Researcher: The target is a nucleotidyltransferase family protein from Actinomycetes. Its site spans helices, strands and loops, mixing charged and hydrophobic side chains.

Target: MNEISGLPEFWEEFCSLGKEVDYFVTARLFDGTPAAWPHELNYIRWRHRVATELGVDPMAVQLVGSARLGYSLNPQKNFRKFHESSDLDIAVISPELFDQAWSELRDIIEDEFFAGKKNYLRKLVFEECIALDVILPRLSFGERWSRSRDSFIEDLGEAFINCEVNYRLYRNHKSLRGYQVKSVNIARNRAIEEGVRND

Starting binder: RYVEFEGLSPEDEDEMNRLLNEILDIVEPAGDDDTEAFEAALEIYREARKALRRHGHAGNEEVLEVFNVAILAH

Here is the predicted structure of the unmutated complex.
Amino acid sequence: MNEISGLPEFWEEFCSLGKEVDYFVTARLFDGTPAAWPHELNYIRWRHRVATELGVDPMAVQLVGSARLGYSLNPQKNFRKFHESSDLDIAVISPELFDQAWSELRDIIEDEFFAGKKNYLRKLVFEECIALDVILPRLSFGERWSRSRDSFIEDLGEAFINCEVNYRLYRNHKSLRGYQVKSVNIARNRAIEEGVRND
Amino acid sequence: RYVEFEGLSPEDEDEMNRLLNEILDIVEPAGDDDTEAFEAALEIYREARKALRRHGHAGNEEVLEVFNVAILAH
Repeated sequence: MNEISGLPEFWEEFCSLGKEVDYFVTARLFDGTPAAWPHELNYIRWRHRVATELGVDPMAVQLVGSARLGYSLNPQKNFRKFHESSDLDIAVISPELFDQAWSELRDIIEDEFFAGKKNYLRKLVFEECIALDVILPRLSFGERWSRSRDSFIEDLGEAFINCEVNYRLYRNHKSLRGYQVKSVNIARNRAIEEGVRND
Repeated sequence: RYVEFEGLSPEDEDEMNRLLNEILDIVEPAGDDDTEAFEAALEIYREARKALRRHGHAGNEEVLEVFNVAILAH
């Protein structure tokens, strides 16, 4: 696994936007239609559909990850491009749901299912950023969100029919931005270390 | 270490066990505050979920629960 095709594209884009991490995050990771979005599909309407299925405000729903940028900033995926087998990463920003999830996790942290992972759980809450994957079945809204995939993926047709959906819950926009800034900084540092340059 | 996954073909069962053992190899030696180990295990969980969908087992909560327990209990 030595595919790094996304890292040169990242560096070129990052430099073209003035090398400001916060601006890059706004311009490429939050604003506009995601890079992977098919031209014929309406992203804003889909975003509203997702929000309806999850029971949140449409502005609380943010597509992130490789579907958003066009390539992964996850080092473990070696910066590879978004493709038909990629996941859709959905960030949900809700102080109310975050506080609810935290309260529910506190109530069940002594459960045998969490026996060895208390520090992992504390770390997730401390960062105000909860990857819901394996945690989702333990939350009161988990069944609804798990079933919701088929509803809003159906709206997208064949382009995404086989994609899985990963939810990550953020307490507020600041915690989401902080996570994205961290991801961009990791990618920037790797581009510098590997000599990938567009000066 | 081998888990019998009811309802899977022998080939699919072998694949799920390979992925499960990759997770266990990561989380068993990891410290309880090792964020990188947790994120790596989570990526393998996502691979397993995707593989189940490809093989027609989408929504097989019993298989995925085995992975959930492996990640959360260690």

Modeller: Every structure and binding effect discussed here comes from prediction, not measurement.

Researcher: The first step is p.Arg49Met, in binder helix 2. The arginine forms salt bridges with target Asp87 and Glu164 and hydrogen-bonds to Asn166 and the Val165 backbone. What happens?

Modeller: The variant is predicted to bind far more weakly, with no reliable placement. Methionine probably cannot replace that charge and hydrogen bonding.

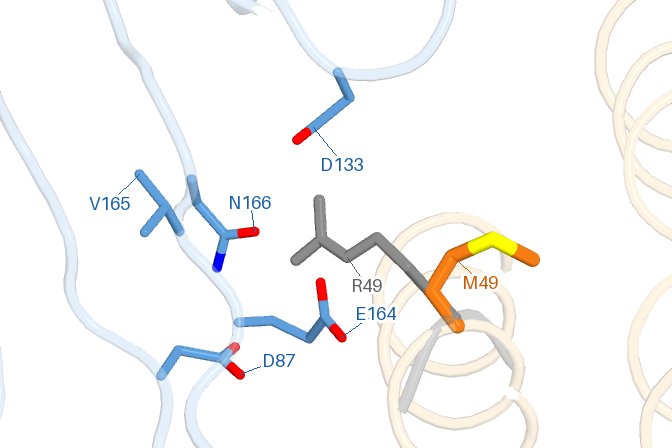
Binder p.Arg49Met, old side chain gray and new orange, with target residues including Asp87, Glu164 and Asn166 in blue. Dashes in these pictures mark polar contacts in a single prediction; some don't hold up in repeat predictions, and the text doesn't count them.

Researcher: What about p.Ala30Met, p.Ala37Ile and p.Leu72Tyr? Neither alanine has a steady contact; Leu72, in helix 3, rests against target Phe114 and Val134.

Modeller: The calculation strongly disfavors them and finds no convincing complex. Tyrosine may crowd that hydrophobic patch, but its effect isn't isolated.

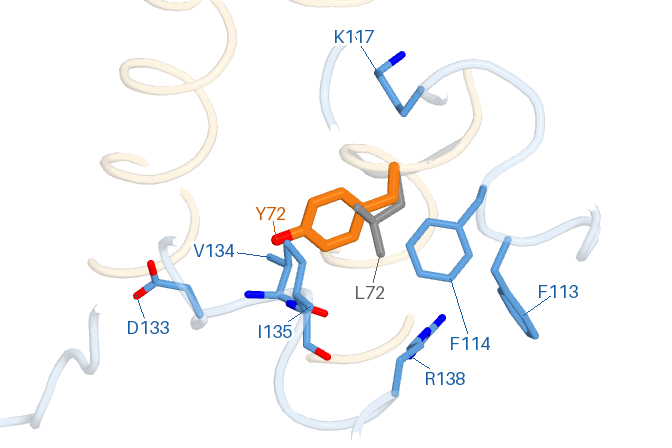
Binder p.Leu72Tyr overlaid on the earlier pose, near target Phe113, Phe114 and Val134.

Researcher: And p.Asp33Gln, p.Glu43Tyr and p.Arg53Glu? Asp33's backbone hydrogen-bonds to target Lys123, Glu43 bonds to target Asn74, and Arg53 pairs with target Glu164.

Modeller: The modelled interaction gets weaker, and its geometry is uncertain. Glutamate at 53 might repel target Glu164, though any of the edits could contribute.

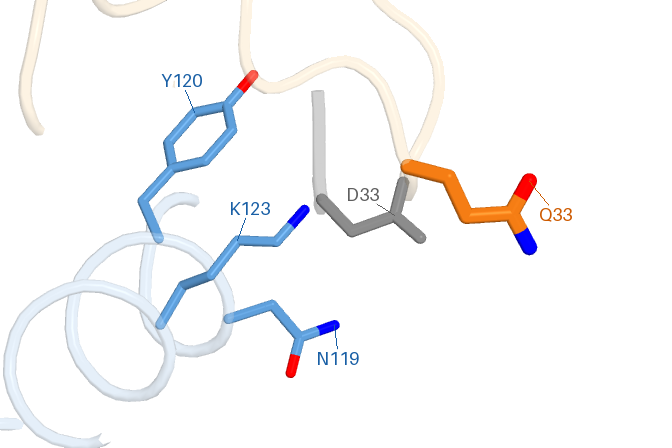
Binder p.Asp33Gln overlaid on the earlier pose, near target Asn119, Tyr120 and Lys123.

Researcher: In helix 2, Tyr45 lies against target Asp133 and Val134. How does p.Tyr45Lys fare?

Modeller: It is computed to be unfavorable. Lysine hydrogen-bonds to the target's Asp133 backbone, which apparently doesn't repay the lost ring packing.

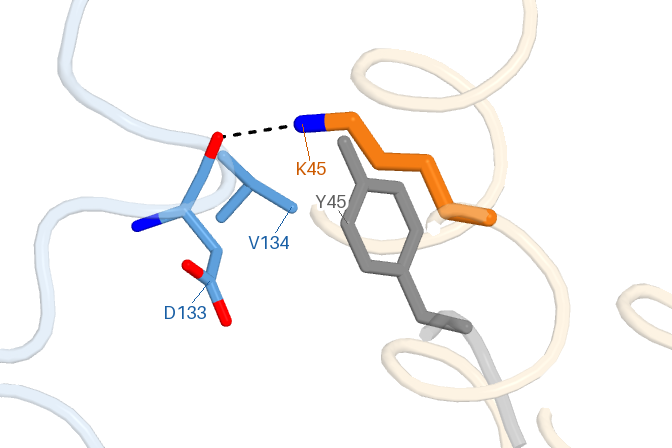
Binder p.Tyr45Lys beside target Asp133 and Val134.

Researcher: In helix 3, Asn68 lies against target Val134. How does p.Asn68Ala fare?

Modeller: It is predicted to bind far more tightly and becomes the current lead. Alanine touches target Phe113 as well as Val134, and binder residues 72 and 73 gain backbone hydrogen bonds to target Lys117 and Phe113. A small, nonpolar helix former plausibly settles better against this hydrophobic patch.

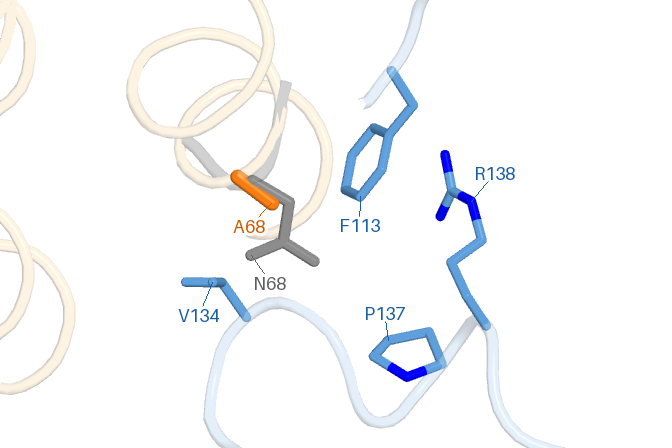
Binder p.Asn68Ala beside target Phe113 and Val134.

Researcher: In this lead, Arg49 pairs with target Asp87, Asp133 and Glu164. What does p.Arg49Met do here?

Modeller: Binding is much less likely, by the model, and no dependable pose emerges. That acidic cluster presumably needs a positive partner.

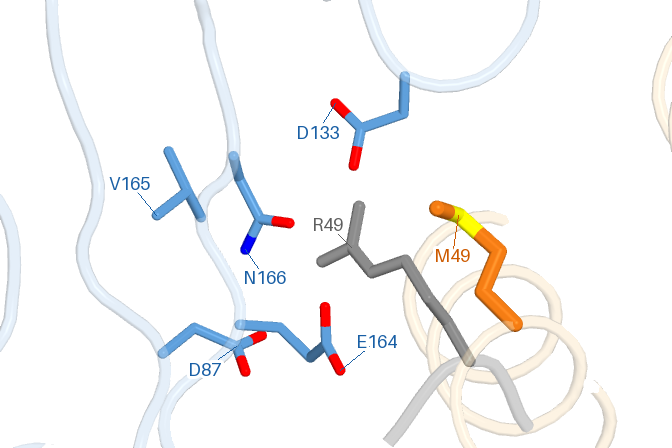
Binder p.Arg49Met among target Asp87, Asp133 and Glu164.

Researcher: Glu39, in helix 2, hydrogen-bonds to target Tyr120. What about p.Glu39Val?

Modeller: The modelled interaction gets much weaker, without a trustworthy placement. Valine cannot make that bond and suits helices poorly; either could matter.

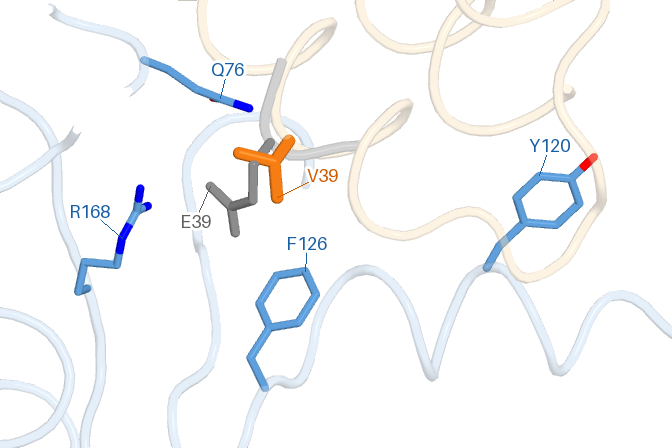
Binder p.Glu39Val near target Tyr120 and Arg168.

Researcher: Next come p.Thr35Met, p.Arg49Glu and p.Ala68Phe. Thr35 touches target Tyr120, Arg49 the acidic cluster, and Ala68 target Phe113 and Val134.

Modeller: The set is computed to be highly unfavorable, leaving the pose unresolved. Repulsion at 49 and crowding at 68 are plausible but inseparable causes.

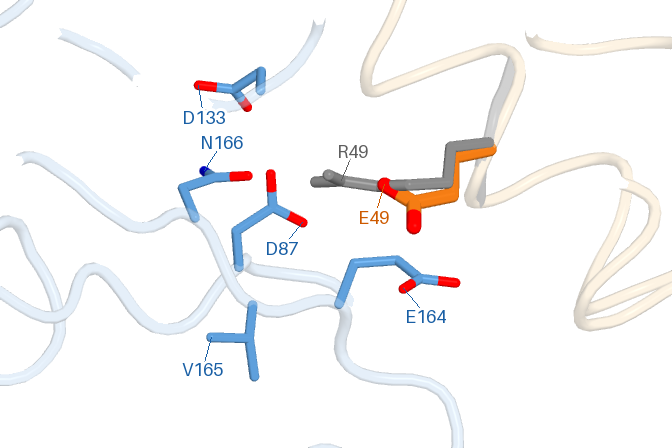
Binder p.Arg49Glu overlaid on the earlier pose, among target Asp87, Asp133 and Glu164.

Researcher: And p.Arg49Tyr alone, replacing the arginine that bridges those acids?

Modeller: Predicted binding is far weaker, with no credible arrangement. Tyrosine offers bulk and a hydroxyl, which seemingly cannot substitute for positive charge.

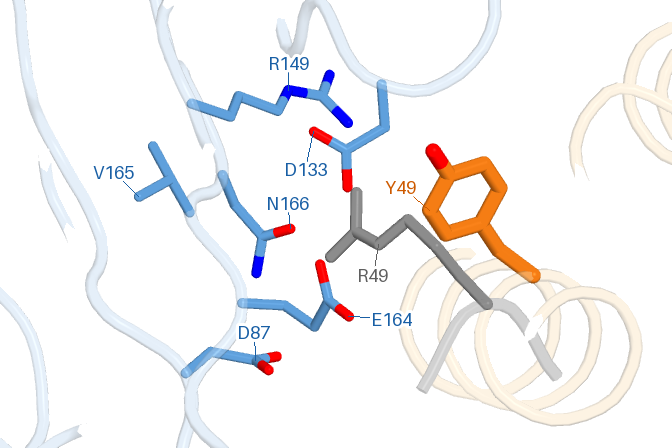
Binder p.Arg49Tyr near target Asp87, Asp133 and Glu164.

Researcher: Arg49 also hydrogen-bonds to target Asn166. What about p.Arg49Asn?

Modeller: The calculation strongly disfavors it and cannot place the binder reliably. Asparagine can hydrogen-bond, but probably lacks the necessary reach and charge.

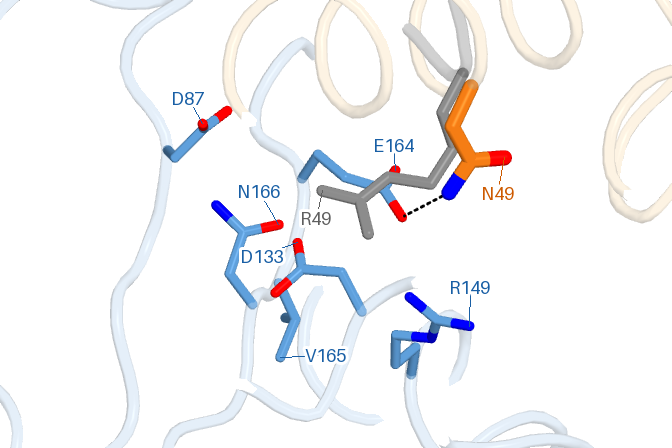
Binder p.Arg49Asn near target Asp87, Glu164 and Asn166.

Researcher: Consider p.Arg46Val, p.Lys50Ala and p.Ala68Gly. Arg46 pairs with target Asp133, Lys50 with target Asp87, and Ala68 meets the hydrophobic patch.

Modeller: This variant is much less likely to bind, by the model. The binder sits differently, and none of the new residues keeps a steady contact. Lost salt bridges and a more flexible helix may both contribute.

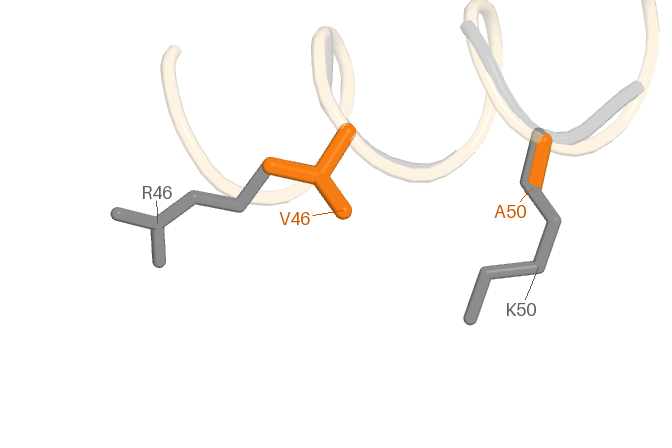
Binder p.Arg46Val and p.Lys50Ala, with the old binder overlaid on the new pose.

Researcher: What does p.Tyr45Arg do, where the ring lies on target Asp133 and Val134?

Modeller: The modelled interaction gets far weaker. Arginine keeps only the Val134 contact, and binder Asp32 and Asp33 lose backbone bonds to the target. Together with the lysine result, this suggests a ring fits better than a flexible cation.

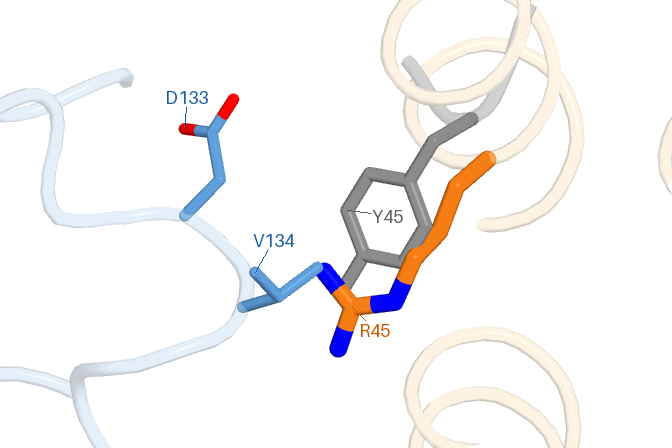
Binder p.Tyr45Arg beside target Asp133 and Val134.

Researcher: Gly31, in a binder loop, just grazes target Lys117. And p.Gly31Asp?

Modeller: Predicted binding is essentially unchanged, so the current lead stays. Aspartate finds no lasting partner, probably because it lies at the interface's edge.

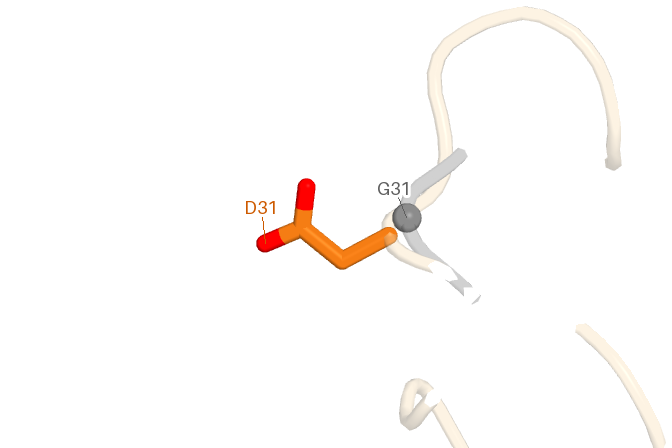
Binder p.Gly31Asp, with no target residue near enough to draw.

Researcher: How about p.Asp33Ser, p.Glu65Phe and p.Val69Leu? Asp33's backbone bonds to target Lys123, Glu65 pairs with target Arg138, and Val69 touches target Phe113.

Modeller: They are strongly disfavored by the calculation. Phe65 and Leu69 both meet target Phe113, but the salt bridge disappears and Ser33 only brushes target Lys123. The added packing may not cover those polar losses.

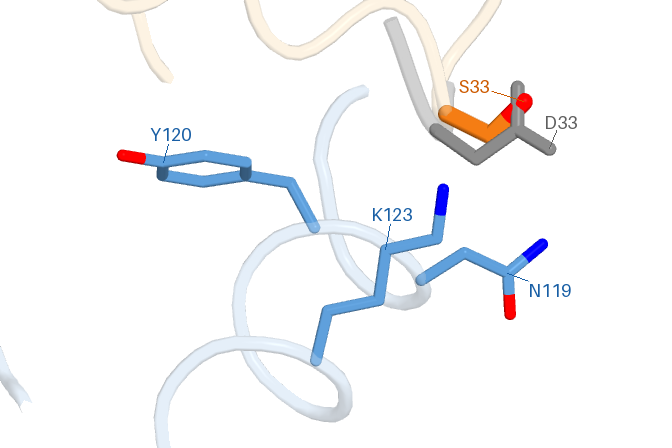
Binder p.Asp33Ser near target Asn119, Tyr120 and Lys123.

Researcher: And p.Phe38Tyr, p.Ala40Glu and p.Arg46Tyr? Phe38 contacts target Tyr120 and Val134, Ala40 skims target Gln76, and Arg46 engages target Asp133 and Asn166.

Modeller: The variant is predicted to bind more weakly. Tyr38 loses target Val134, Glu40 remains peripheral, and Tyr46 hydrogen-bonds to target Asp133 in place of the salt bridge. Lost packing or lost charge could be responsible.

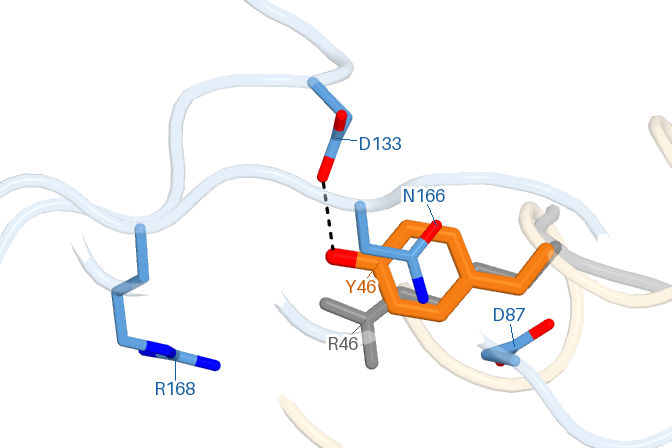
Binder p.Arg46Tyr beside target Asp133 and Asn166.

Researcher: What about p.Leu72Met, p.Ala73Ser and p.His74Asn? Leu72 nestles against target Phe113, Phe114, Lys117 and Val134. Ala73 shares backbone bonds with target Phe113 and Gly116, while His74 hardly reaches the target.

Modeller: The calculation favors this set, which becomes the current lead. Met72 keeps leucine's contacts and adds target Ile135, Ser73 retains only the Phe113 backbone bond, and binder Asn74 stays marginal. Binder Glu43 and Glu47 gain salt bridges to target Lys77 and Arg80. Flexible methionine may fill the patch better, but no variant isolates it.

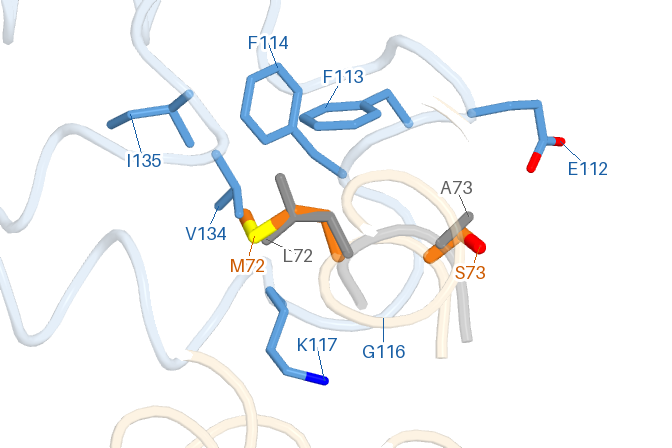
Binder p.Leu72Met and p.Ala73Ser near target Phe113, Phe114, Lys117 and Ile135.

Researcher: Arg49 still bridges target Asp87, Asp133 and Glu164. How does p.Arg49Asn fare on this lead?

Modeller: The modelled interaction gets weaker. Asparagine makes only glancing contact with target Arg149 and Glu164, again suggesting that a short, neutral side chain cannot serve the acidic cluster.

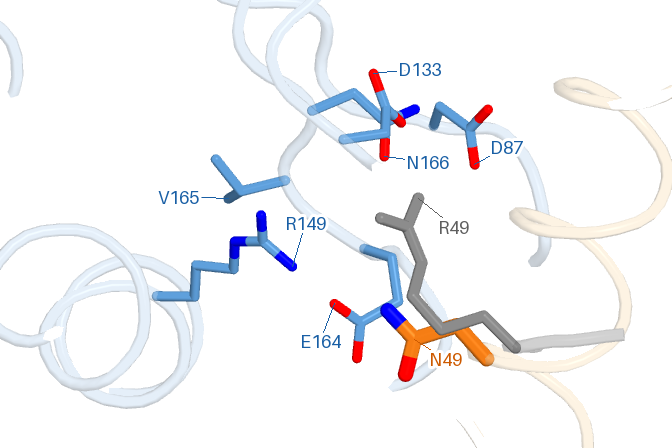
Binder p.Arg49Asn near target Asp87, Asp133, Arg149 and Glu164.

Researcher: Which design is best overall?

Modeller: The one carrying p.Asn68Ala, p.Leu72Met, p.Ala73Ser and p.His74Asn. It is predicted to bind far more tightly than the start, with a confidently modelled interface.

Its sequence: RYVEFEGLSPEDEDEMNRLLNEILDIVEPAGDDDTEAFEAALEIYREARKALRRHGHAGNEEVLEVFAVAIMSN

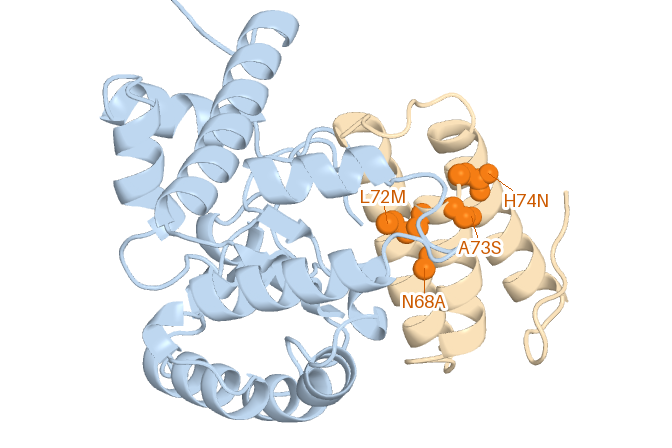
The final complex, target pale blue and binder pale orange, with side chains that differ from the start as orange spheres.

Researcher: So what does this target want from a binder?

Modeller: On helix 2, the predictions favor arginine at 49, reaching target Asp87, Asp133 and Glu164, along with Tyr45's ring against target Val134 and glutamate at 39. Binder Arg46, Lys50, Arg53 and Glu65 supply further salt bridges, though their evidence comes only from combined edits.

On helix 3, they favor nonpolar side chains sized for the patch around target Phe113 and Val134: small alanine at 68 and, less certainly, methionine at 72, with nearby backbone hydrogen bonds to the target loop.

They argue against neutral or acidic replacements at 49, cations at 45 and valine at 39, and more tentatively against aromatic bulk at 68 or 72 and trading salt bridges for packing.